The binder, an antibody Fv, covered a surface of the bacterial addiction module toxin RelE where helices lay beside strands. Arginines dotted both, and the strands also exposed nonpolar side chains.

Target: MRIIARSTLREFWQLHADAEQPLKAWFQDVRNLKWTSPADIKAIYANASILPNNRVVFNIKGNNYRIIVHVRYDLGIVFIRFVGTHQEYDNIEATTI

Starting design: VH: EVQLQESGPSLVKPSQTLSLTCSVTGDSITSGDWSWIRKFPGNKLEYMGYIEDDGVTNYHPSLKSRISITRDTSKNQYYLQLNSVTTEDTATYYCASIDELVWGAGTTVTVSS VL: DIVLTQSPATLSVTPGDSVSLSCRASQSVEQVLHWYQQKSHESPRLLIKYAYKLQSGIPSRFSGSGSGTDFTLSINSVETEDFGMYFCQQDLLLPSTFGGGTKLEIK

Backbone model:
Amino acid sequence: MRIIARSTLREFWQLHADAEQPLKAWFQDVRNLKWTSPADIKAIYANASILPNNRVVFNIKGNNYRIIVHVRYDLGIVFIRFVGTHQEYDNIEATTI
Amino acid sequence: EVQLQESGPSLVKPSQTLSLTCSVTGDSITSGDWSWIRKFPGNKLEYMGYIEDDGVTNYHPSLKSRISITRDTSKNQYYLQLNSVTTEDTATYYCASIDELVWGAGTTVTVSS
Amino acid sequence: DIVLTQSPATLSVTPGDSVSLSCRASQSVEQVLHWYQQKSHESPRLLIKYAYKLQSGIPSRFSGSGSGTDFTLSINSVETEDFGMYFCQQDLLLPSTFGGGTKLEIK
């Protein structure tokens, strides 16, 4: 999958140093995957949440951090819409971000 | 901060292969995608292609038969080869980071006999 | 390929004028559109990424707007260092494509 953008993750881990390695691992894994449906995501990320409007929520470093993505399966693109702490996530409308 | 620097010949004869090097500092070329872009006389820009962090390449369809983009991860460099050049390949060539949107200084290549 | 059409091709202004530069895409590029300034014999300088994100070190008189097919770069109170070429780039669909540019020149 093409991921837009790595700079969003870097800006976050510059403020949350313990997120750096988990986010780099997630980025590298997703770049090497090909998703054509939500089922392809759940097959690998069983704890990922599949939401309306092609949104997916990933847990990073256990339950410490979350990523909300918008997936364009037709383009093979993953847009990073949000990366934050669990607490920051609770204030977000994942389906519209 | 990512920095890119092009190097290579400024003059290439028609029918020869144009070879350019992009040297990258401030980030690993295995951390993102890296492109070649050229600007023709008259200020038209053409996206030539790119190499992904895993080495997979994508080329502009008009160049696909003549272009090769490769890399050396140990030197943190990636390369452009353009075969069978003509005077129409005279341009300023830039390397660029796709994710960071940072461009090199550019190198002007003239194709002339 | 996605065609980006920039208008006007040339914009002649006096320093202190406010201007808007247009970039129109042949199909939706969502917000994956970037604006650059390029002066003679220099590399392109990123001004705005992802339609509206002003880059560090770029004066606040620059702003970007738009989504989908219609995008605008605005310069409030043009300064003498702002004269040069401006172009847009879409990077949603490969190959990435560029507009033909707008030349901002002194009247």

The prefixes H: and L: mark the binder's heavy and light chains, each numbered sequentially rather than by an antibody convention; unprefixed residues belong to the target. All structures and outcomes were computed, and none was confirmed by experiment.

## Variant 1: heavy position 33

Histidine in place of H:Asp33 was a predicted downgrade to binding. In CDR-H1, the aspartate had formed a salt bridge with the helical Arg31. A largely neutral ring could not supply that charge pairing, but the variant's placement was too uncertain to show what else had changed.

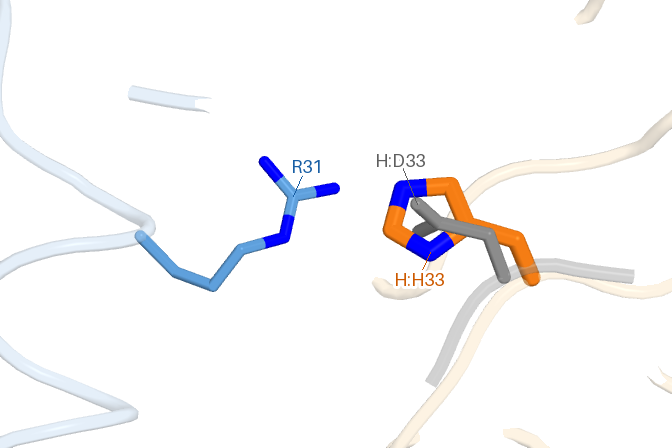
Histidine in place of H:Asp33 near Arg31, with the old side chain gray, the new one orange and target residues blue. The close-ups each come from a single predicted structure, whose polar contacts are dashed; the description keeps to bonds found in a majority of the models.

## Variant 2: heavy 33 and light 92

With glutamate in place of H:Asp33 and tyrosine in place of L:Leu92, the binder ranked far below the running best in predicted binding. The leucine, in CDR-L3, had rested against Leu75 and Phe79 while its backbone hydrogen-bonded to Arg2. Both replacements were larger, but no reliable complex emerged, and their effects could not be separated.

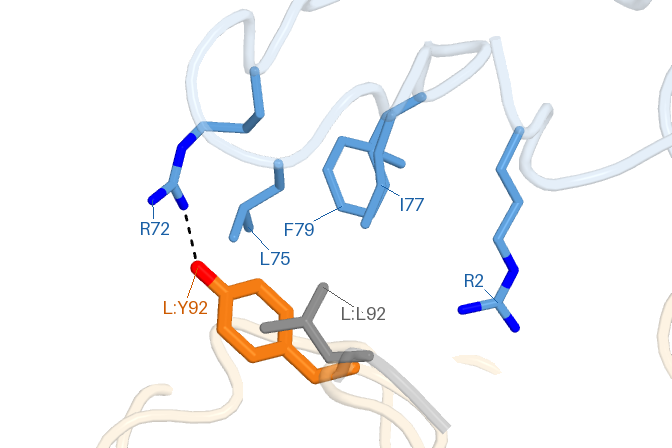
Tyrosine in place of L:Leu92, with Arg2, Leu75 and Phe79.

## Variant 3: light position 92

With phenylalanine in place of L:Leu92, the binder was expected to bind far less avidly. This change alone left the model unable to settle on a pose. Nonpolar character was evidently not enough; a rigid ring may have fitted poorly where leucine had met Leu75 and Phe79.

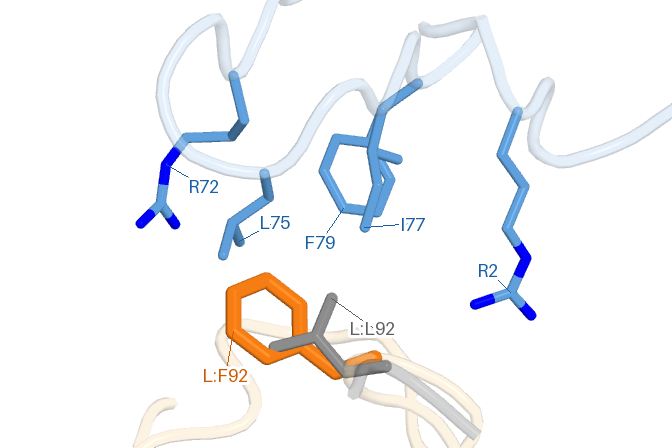
Phenylalanine in place of L:Leu92, with Arg2, Leu75 and Phe79.

## Variant 4: heavy 33 and light 92

Tyrosine in place of H:Asp33, with aspartate in place of L:Leu92, amounted to a large downgrade in modelled binding. The pair removed Arg31's acidic partner at position 33 and put a charge where leucine had made nonpolar contact. Either could have hurt, and no trustworthy pose was obtained.

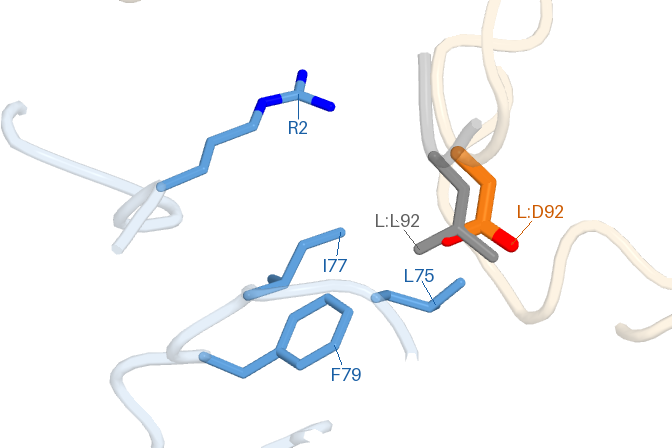
Aspartate in place of L:Leu92 near Arg2, Leu75 and Phe79, with the variant laid onto the earlier pose.

## Variant 5: heavy position 33

With glutamine in place of H:Asp33, the binder ranked alongside the running best in predicted binding. The salt bridge disappeared, but glutamine lay against Arg31. Negative charge was therefore dispensable here in this design, which suggested that histidine had cost more than a salt bridge. Aspartate was retained.

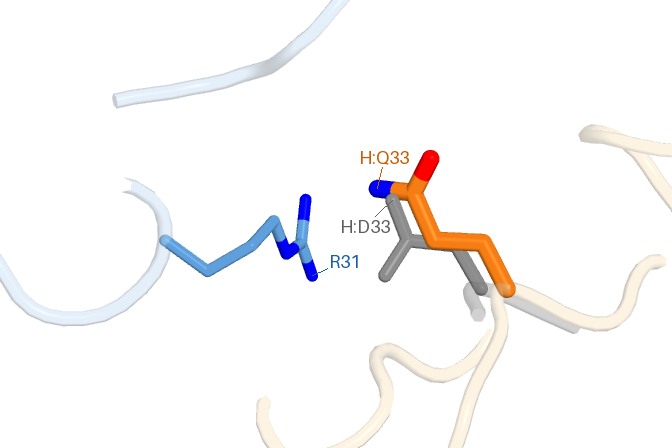
Glutamine in place of H:Asp33, with Arg31.

## Variant 6: heavy position 31

With glycine in place of H:Ser31, the binder was expected to bind much as before. This CDR-H1 residue hydrogen-bonded to Arg6 through its backbone, which glycine could do without a side chain. Serine stayed.

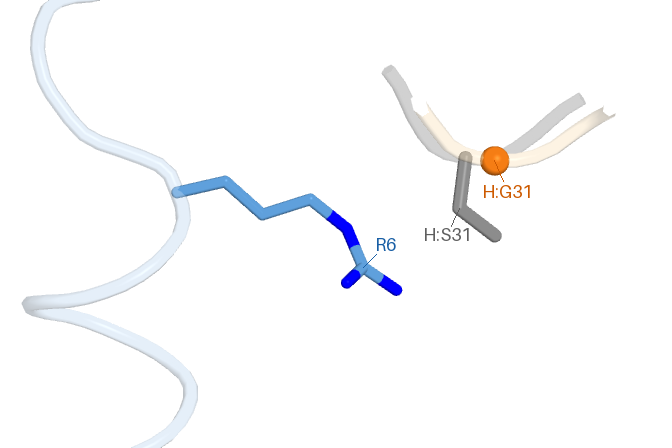
Glycine in place of H:Ser31, with Arg6.

## Variant 7: heavy 31 and 55

Aspartate in place of both H:Ser31 and H:Gly55 was neutral for predicted binding. H:Asp31 lost the backbone bond and only grazed Arg6 and Gln28, while position 55, in CDR-H2, made no lasting target contact before or after. Neither added acid formed a salt bridge, and neither was kept.

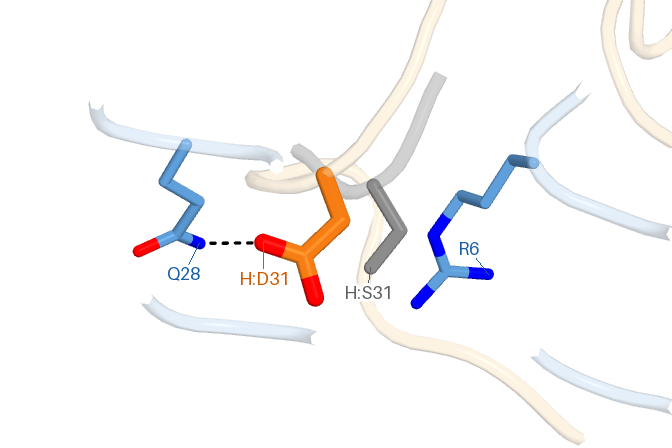
Aspartate in place of H:Ser31, with Arg6 and Gln28.

## Variant 8: heavy 53 and 99

With glutamate in place of H:Asp53 and proline in place of H:Asp99, predicted binding fell far below that of the running best. H:Asp53, in CDR-H2, had leaned on Arg31 and paired with its charge; H:Asp99, in CDR-H3, had brushed Ile3, Arg6 and Ser7. The longer acid or the loop-constraining proline might have been responsible, but the complex was too uncertain to say.

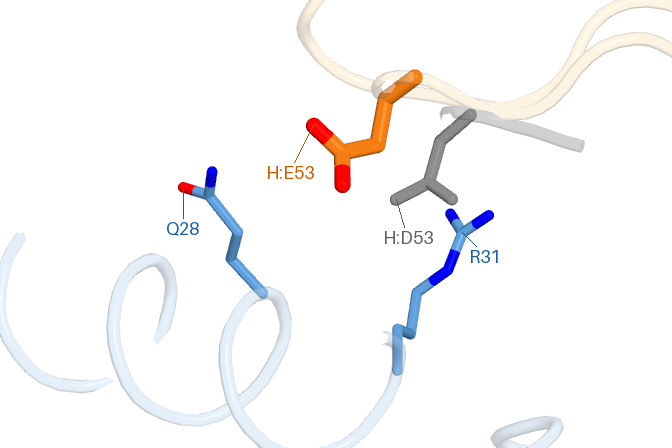
Glutamate in place of H:Asp53, with Gln28 and Arg31.

## Variant 9: light position 49

With arginine in place of L:Lys49, the binder was predicted to hold the target about as avidly as before. The framework lysine had only skimmed Ser7 and Glu11. Arginine formed a salt bridge with Glu11, and L:Glu30 gained one with Arg81. These contacts did not explain the flat result, and the starting design remained the running best.

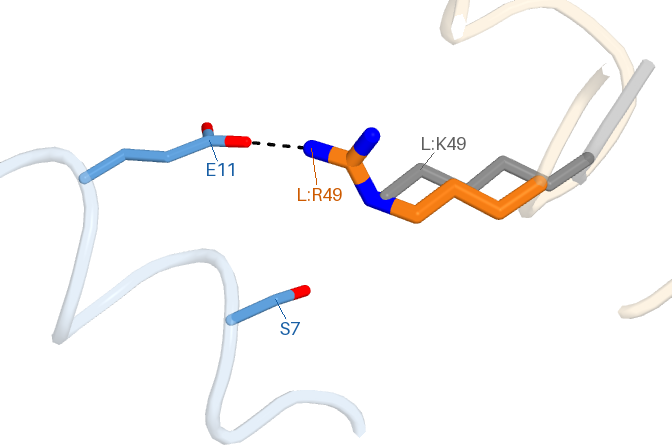
Arginine in place of L:Lys49, with Ser7 and Glu11.

## Variant 10: heavy 31, light 30 and 94

Asparagine in place of H:Ser31, isoleucine in place of L:Glu30 and proline in place of L:Leu94 together made a predicted upgrade to binding. H:Asn31 preserved the backbone bond to Arg6. In CDR-L1, L:Ile30 gave up glutamate's salt bridge with Arg72 but still lay against Phe79, plausibly a better match for a hydrocarbon side chain. Position 94 lost its slight touch on Arg2. No single change could be credited, and all three entered the new running best.

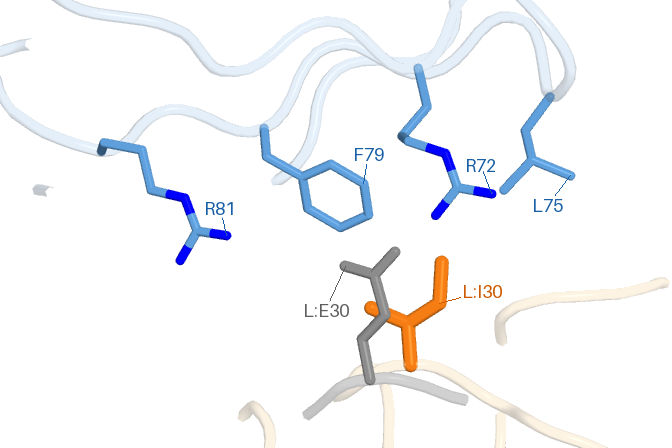
Isoleucine in place of L:Glu30, with Arg72, Leu75, Phe79 and Arg81.

## Variant 11: heavy 31, light 91 and 92

With methionine in place of H:Asn31, leucine in place of L:Asp91 and valine in place of L:Leu92, the binder ranked far below the running best in computed binding. The replaced residues had made backbone hydrogen bonds, H:Asn31 to Arg6 and the light-chain pair to Arg2. Losing L:Asp91's additional salt bridge with Arg2 was one possible cause, though no dependable structure emerged to support it.

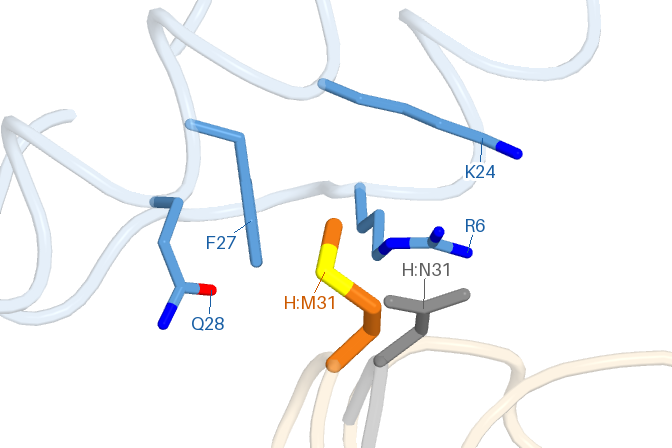
Methionine in place of H:Asn31, with Arg6, Lys24, Phe27 and Gln28.

## Variant 12: heavy 53 and 99, light 53

With serine in place of both H:Asp53 and H:Asp99, and proline in place of L:Lys53, the binder was expected to bind far less avidly. H:Asp53 had paired with Arg31, H:Asp99 had rested on Arg6, and the CDR-L2 lysine had grazed Thr8. Removing acids beside arginines may have been costly, as may the proline; the pose was left unresolved.

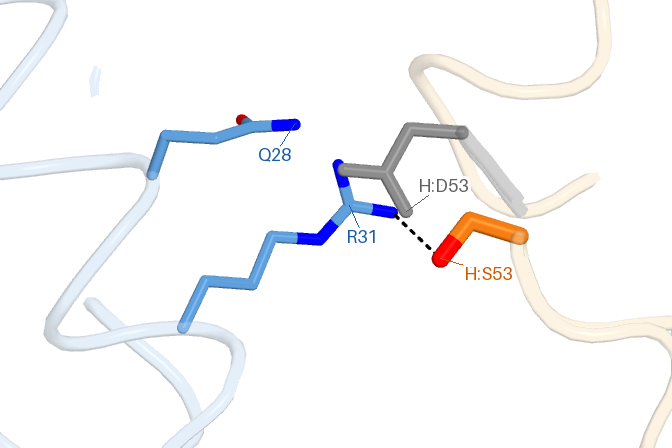
Serine in place of H:Asp53, with Gln28 and Arg31.

## Variant 13: heavy position 31

Serine in place of H:Asn31 counted as neutral for modelled binding. The backbone bond to Arg6 survived this reversion, suggesting that the gain in variant 10 had come from the light chain. Asparagine was carried forward.

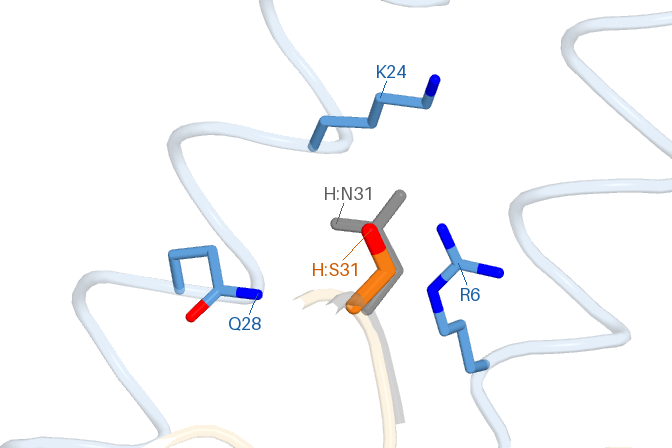
Serine in place of H:Asn31, with Arg6, Lys24 and Gln28.

## Variant 14: heavy 27 and 33

With asparagine in place of H:Asp27 and lysine in place of H:Asp33, the binder ranked below the running best in predicted binding. These CDR-H1 acids had formed salt bridges with Arg6 and Arg31, respectively, whereas neither replacement held steady contact. H:Asn31 and H:Asp99 also let go of Arg6. Making the loop more positive probably suited the basic helices poorly.

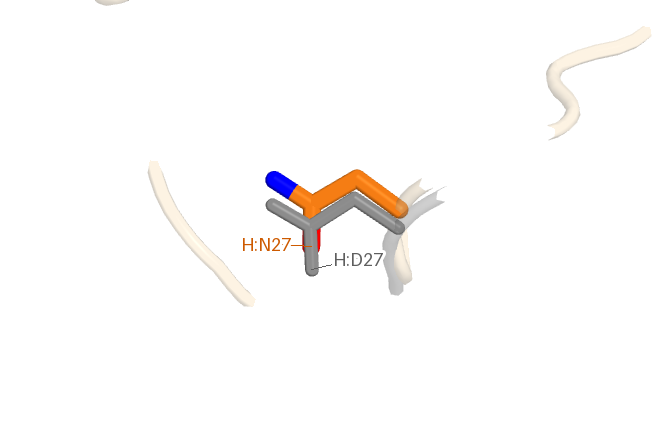
Asparagine in place of H:Asp27, with the old binder laid onto the new pose and no target residue near enough to draw.

## Variant 15: light position 30

With tyrosine in place of L:Ile30, the binder was predicted to bind less avidly. Tyrosine hydrogen-bonded to Arg72 and lay against Arg72 and Leu75, while L:Leu92 picked up Ile77. Isoleucine's contact with Phe79 was lost, however, and may have mattered more than these additions.

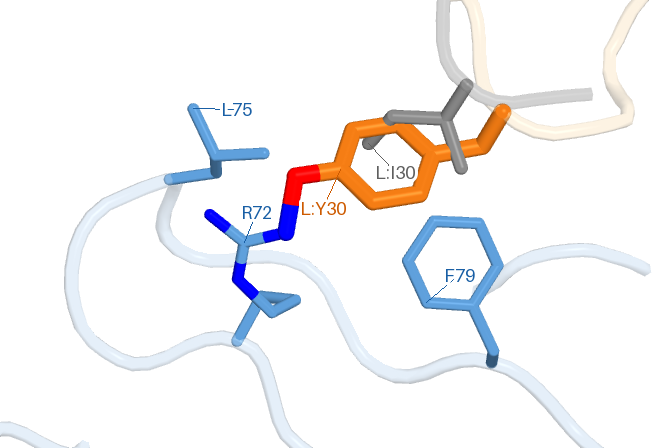
Tyrosine in place of L:Ile30, with Arg72, Leu75 and Phe79.

## Variant 16: light position 31

Glutamate in place of L:Gln31 was an upgrade to predicted binding and gave the new running best. The CDR-L1 glutamine had only brushed Arg81; glutamate, similar in shape but charged, formed a salt bridge with it and lay against Phe79. This apparently outweighed L:Lys49's approach to the like-charged Arg10 and the loss of the contacts that H:Asn31 and H:Asp99 had made with Arg6.

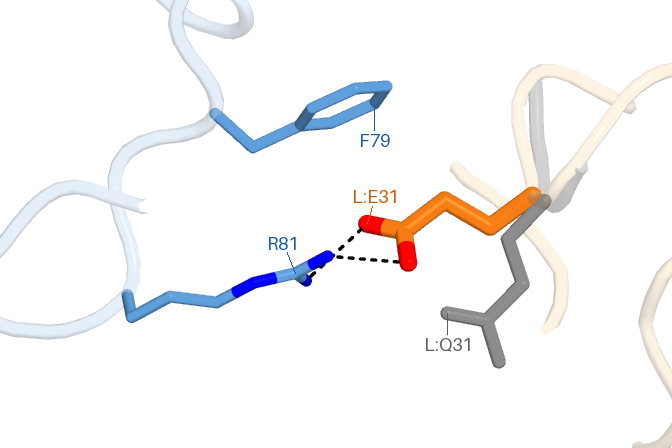
Glutamate in place of L:Gln31, with Phe79 and Arg81.

## Variant 17: heavy 32 and 52

With asparagine in place of H:Gly32 and glutamine in place of H:Glu52, the binder ranked far above the running best in predicted binding, and both changes were kept. Position 32 went from grazing Arg31 to grazing Arg6 and Arg10, while position 52, previously without steady contact, just reached Arg31.

The pose shifted, however. Arg6 exchanged its salt bridges with H:Asp27 and H:Glu100 for ones with H:Asp33 and H:Asp53, the H:Asn31 backbone bonded to Arg10, and L:Glu31 left Phe79. The benefit probably arose indirectly, from repositioning existing acids, and could not be assigned to either change alone.

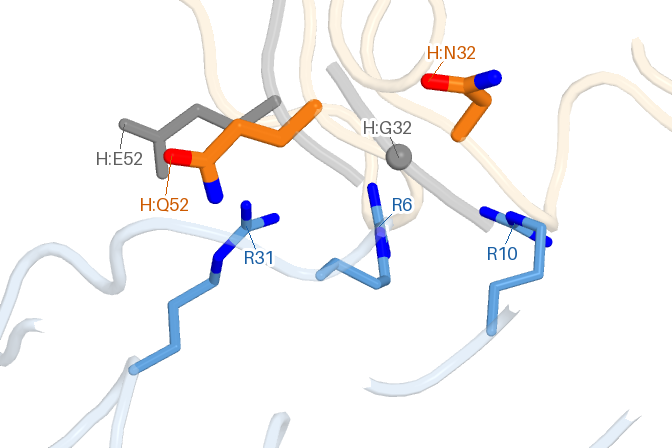
Asparagine in place of H:Gly32 and glutamine in place of H:Glu52 near Arg6, Arg10 and Arg31, with the old binder laid onto the new pose.

## What the predictions favored

Variant 17 was the best design overall, with a confidently modelled interface and predicted binding far above that of the start. It carried H:Asn31, H:Asn32, H:Gln52, L:Ile30, L:Glu31 and L:Pro94.

Final design: VH: EVQLQESGPSLVKPSQTLSLTCSVTGDSITNNDWSWIRKFPGNKLEYMGYIQDDGVTNYHPSLKSRISITRDTSKNQYYLQLNSVTTEDTATYYCASIDELVWGAGTTVTVSS VL: DIVLTQSPATLSVTPGDSVSLSCRASQSVIEVLHWYQQKSHESPRLLIKYAYKLQSGIPSRFSGSGSGTDFTLSINSVETEDFGMYFCQQDLLPPSTFGGGTKLEIK

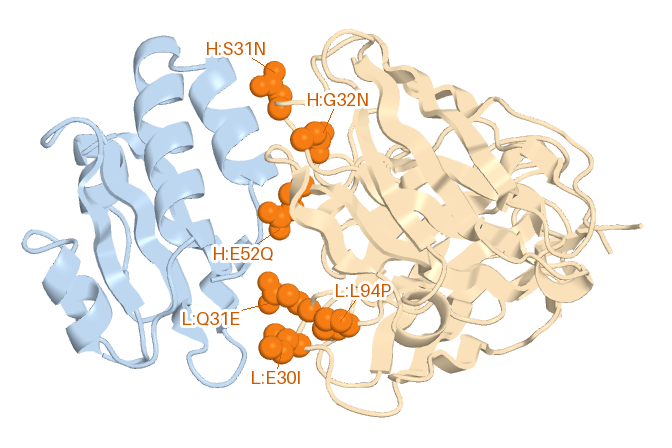
The final complex, with the target pale blue, the binder pale orange and side chains differing from the start as orange spheres.

On the helices, the predictions favored well-placed acids: H:Asp33 and H:Asp53 against Arg6 and Arg31, H:Asp99 against Arg6 and Arg10, and H:Glu100 against Arg10. Asparagine at H:32 and glutamine at H:52 together supported this arrangement. Position H:31 contributed through its backbone and, in the earlier pose, tolerated several small side chains.

On the strands, they favored acids at L:91 for Arg2 and L:31 for Arg81, with leucine at L:92 offering its backbone to Arg2. Compact nonpolar side chains, L:Ile30 and L:Val32, covered Phe79, while L:Val32 and L:Tyr50 covered Ile4.

They disfavored phenylalanine at L:92, tyrosine at L:30 and histidine at H:33, along with combinations that disturbed H:Asp53 and H:Asp99, removed L:Asp91 or made CDR-H1 more positive. Extra charge or extra contacts did not by themselves ensure better predicted binding.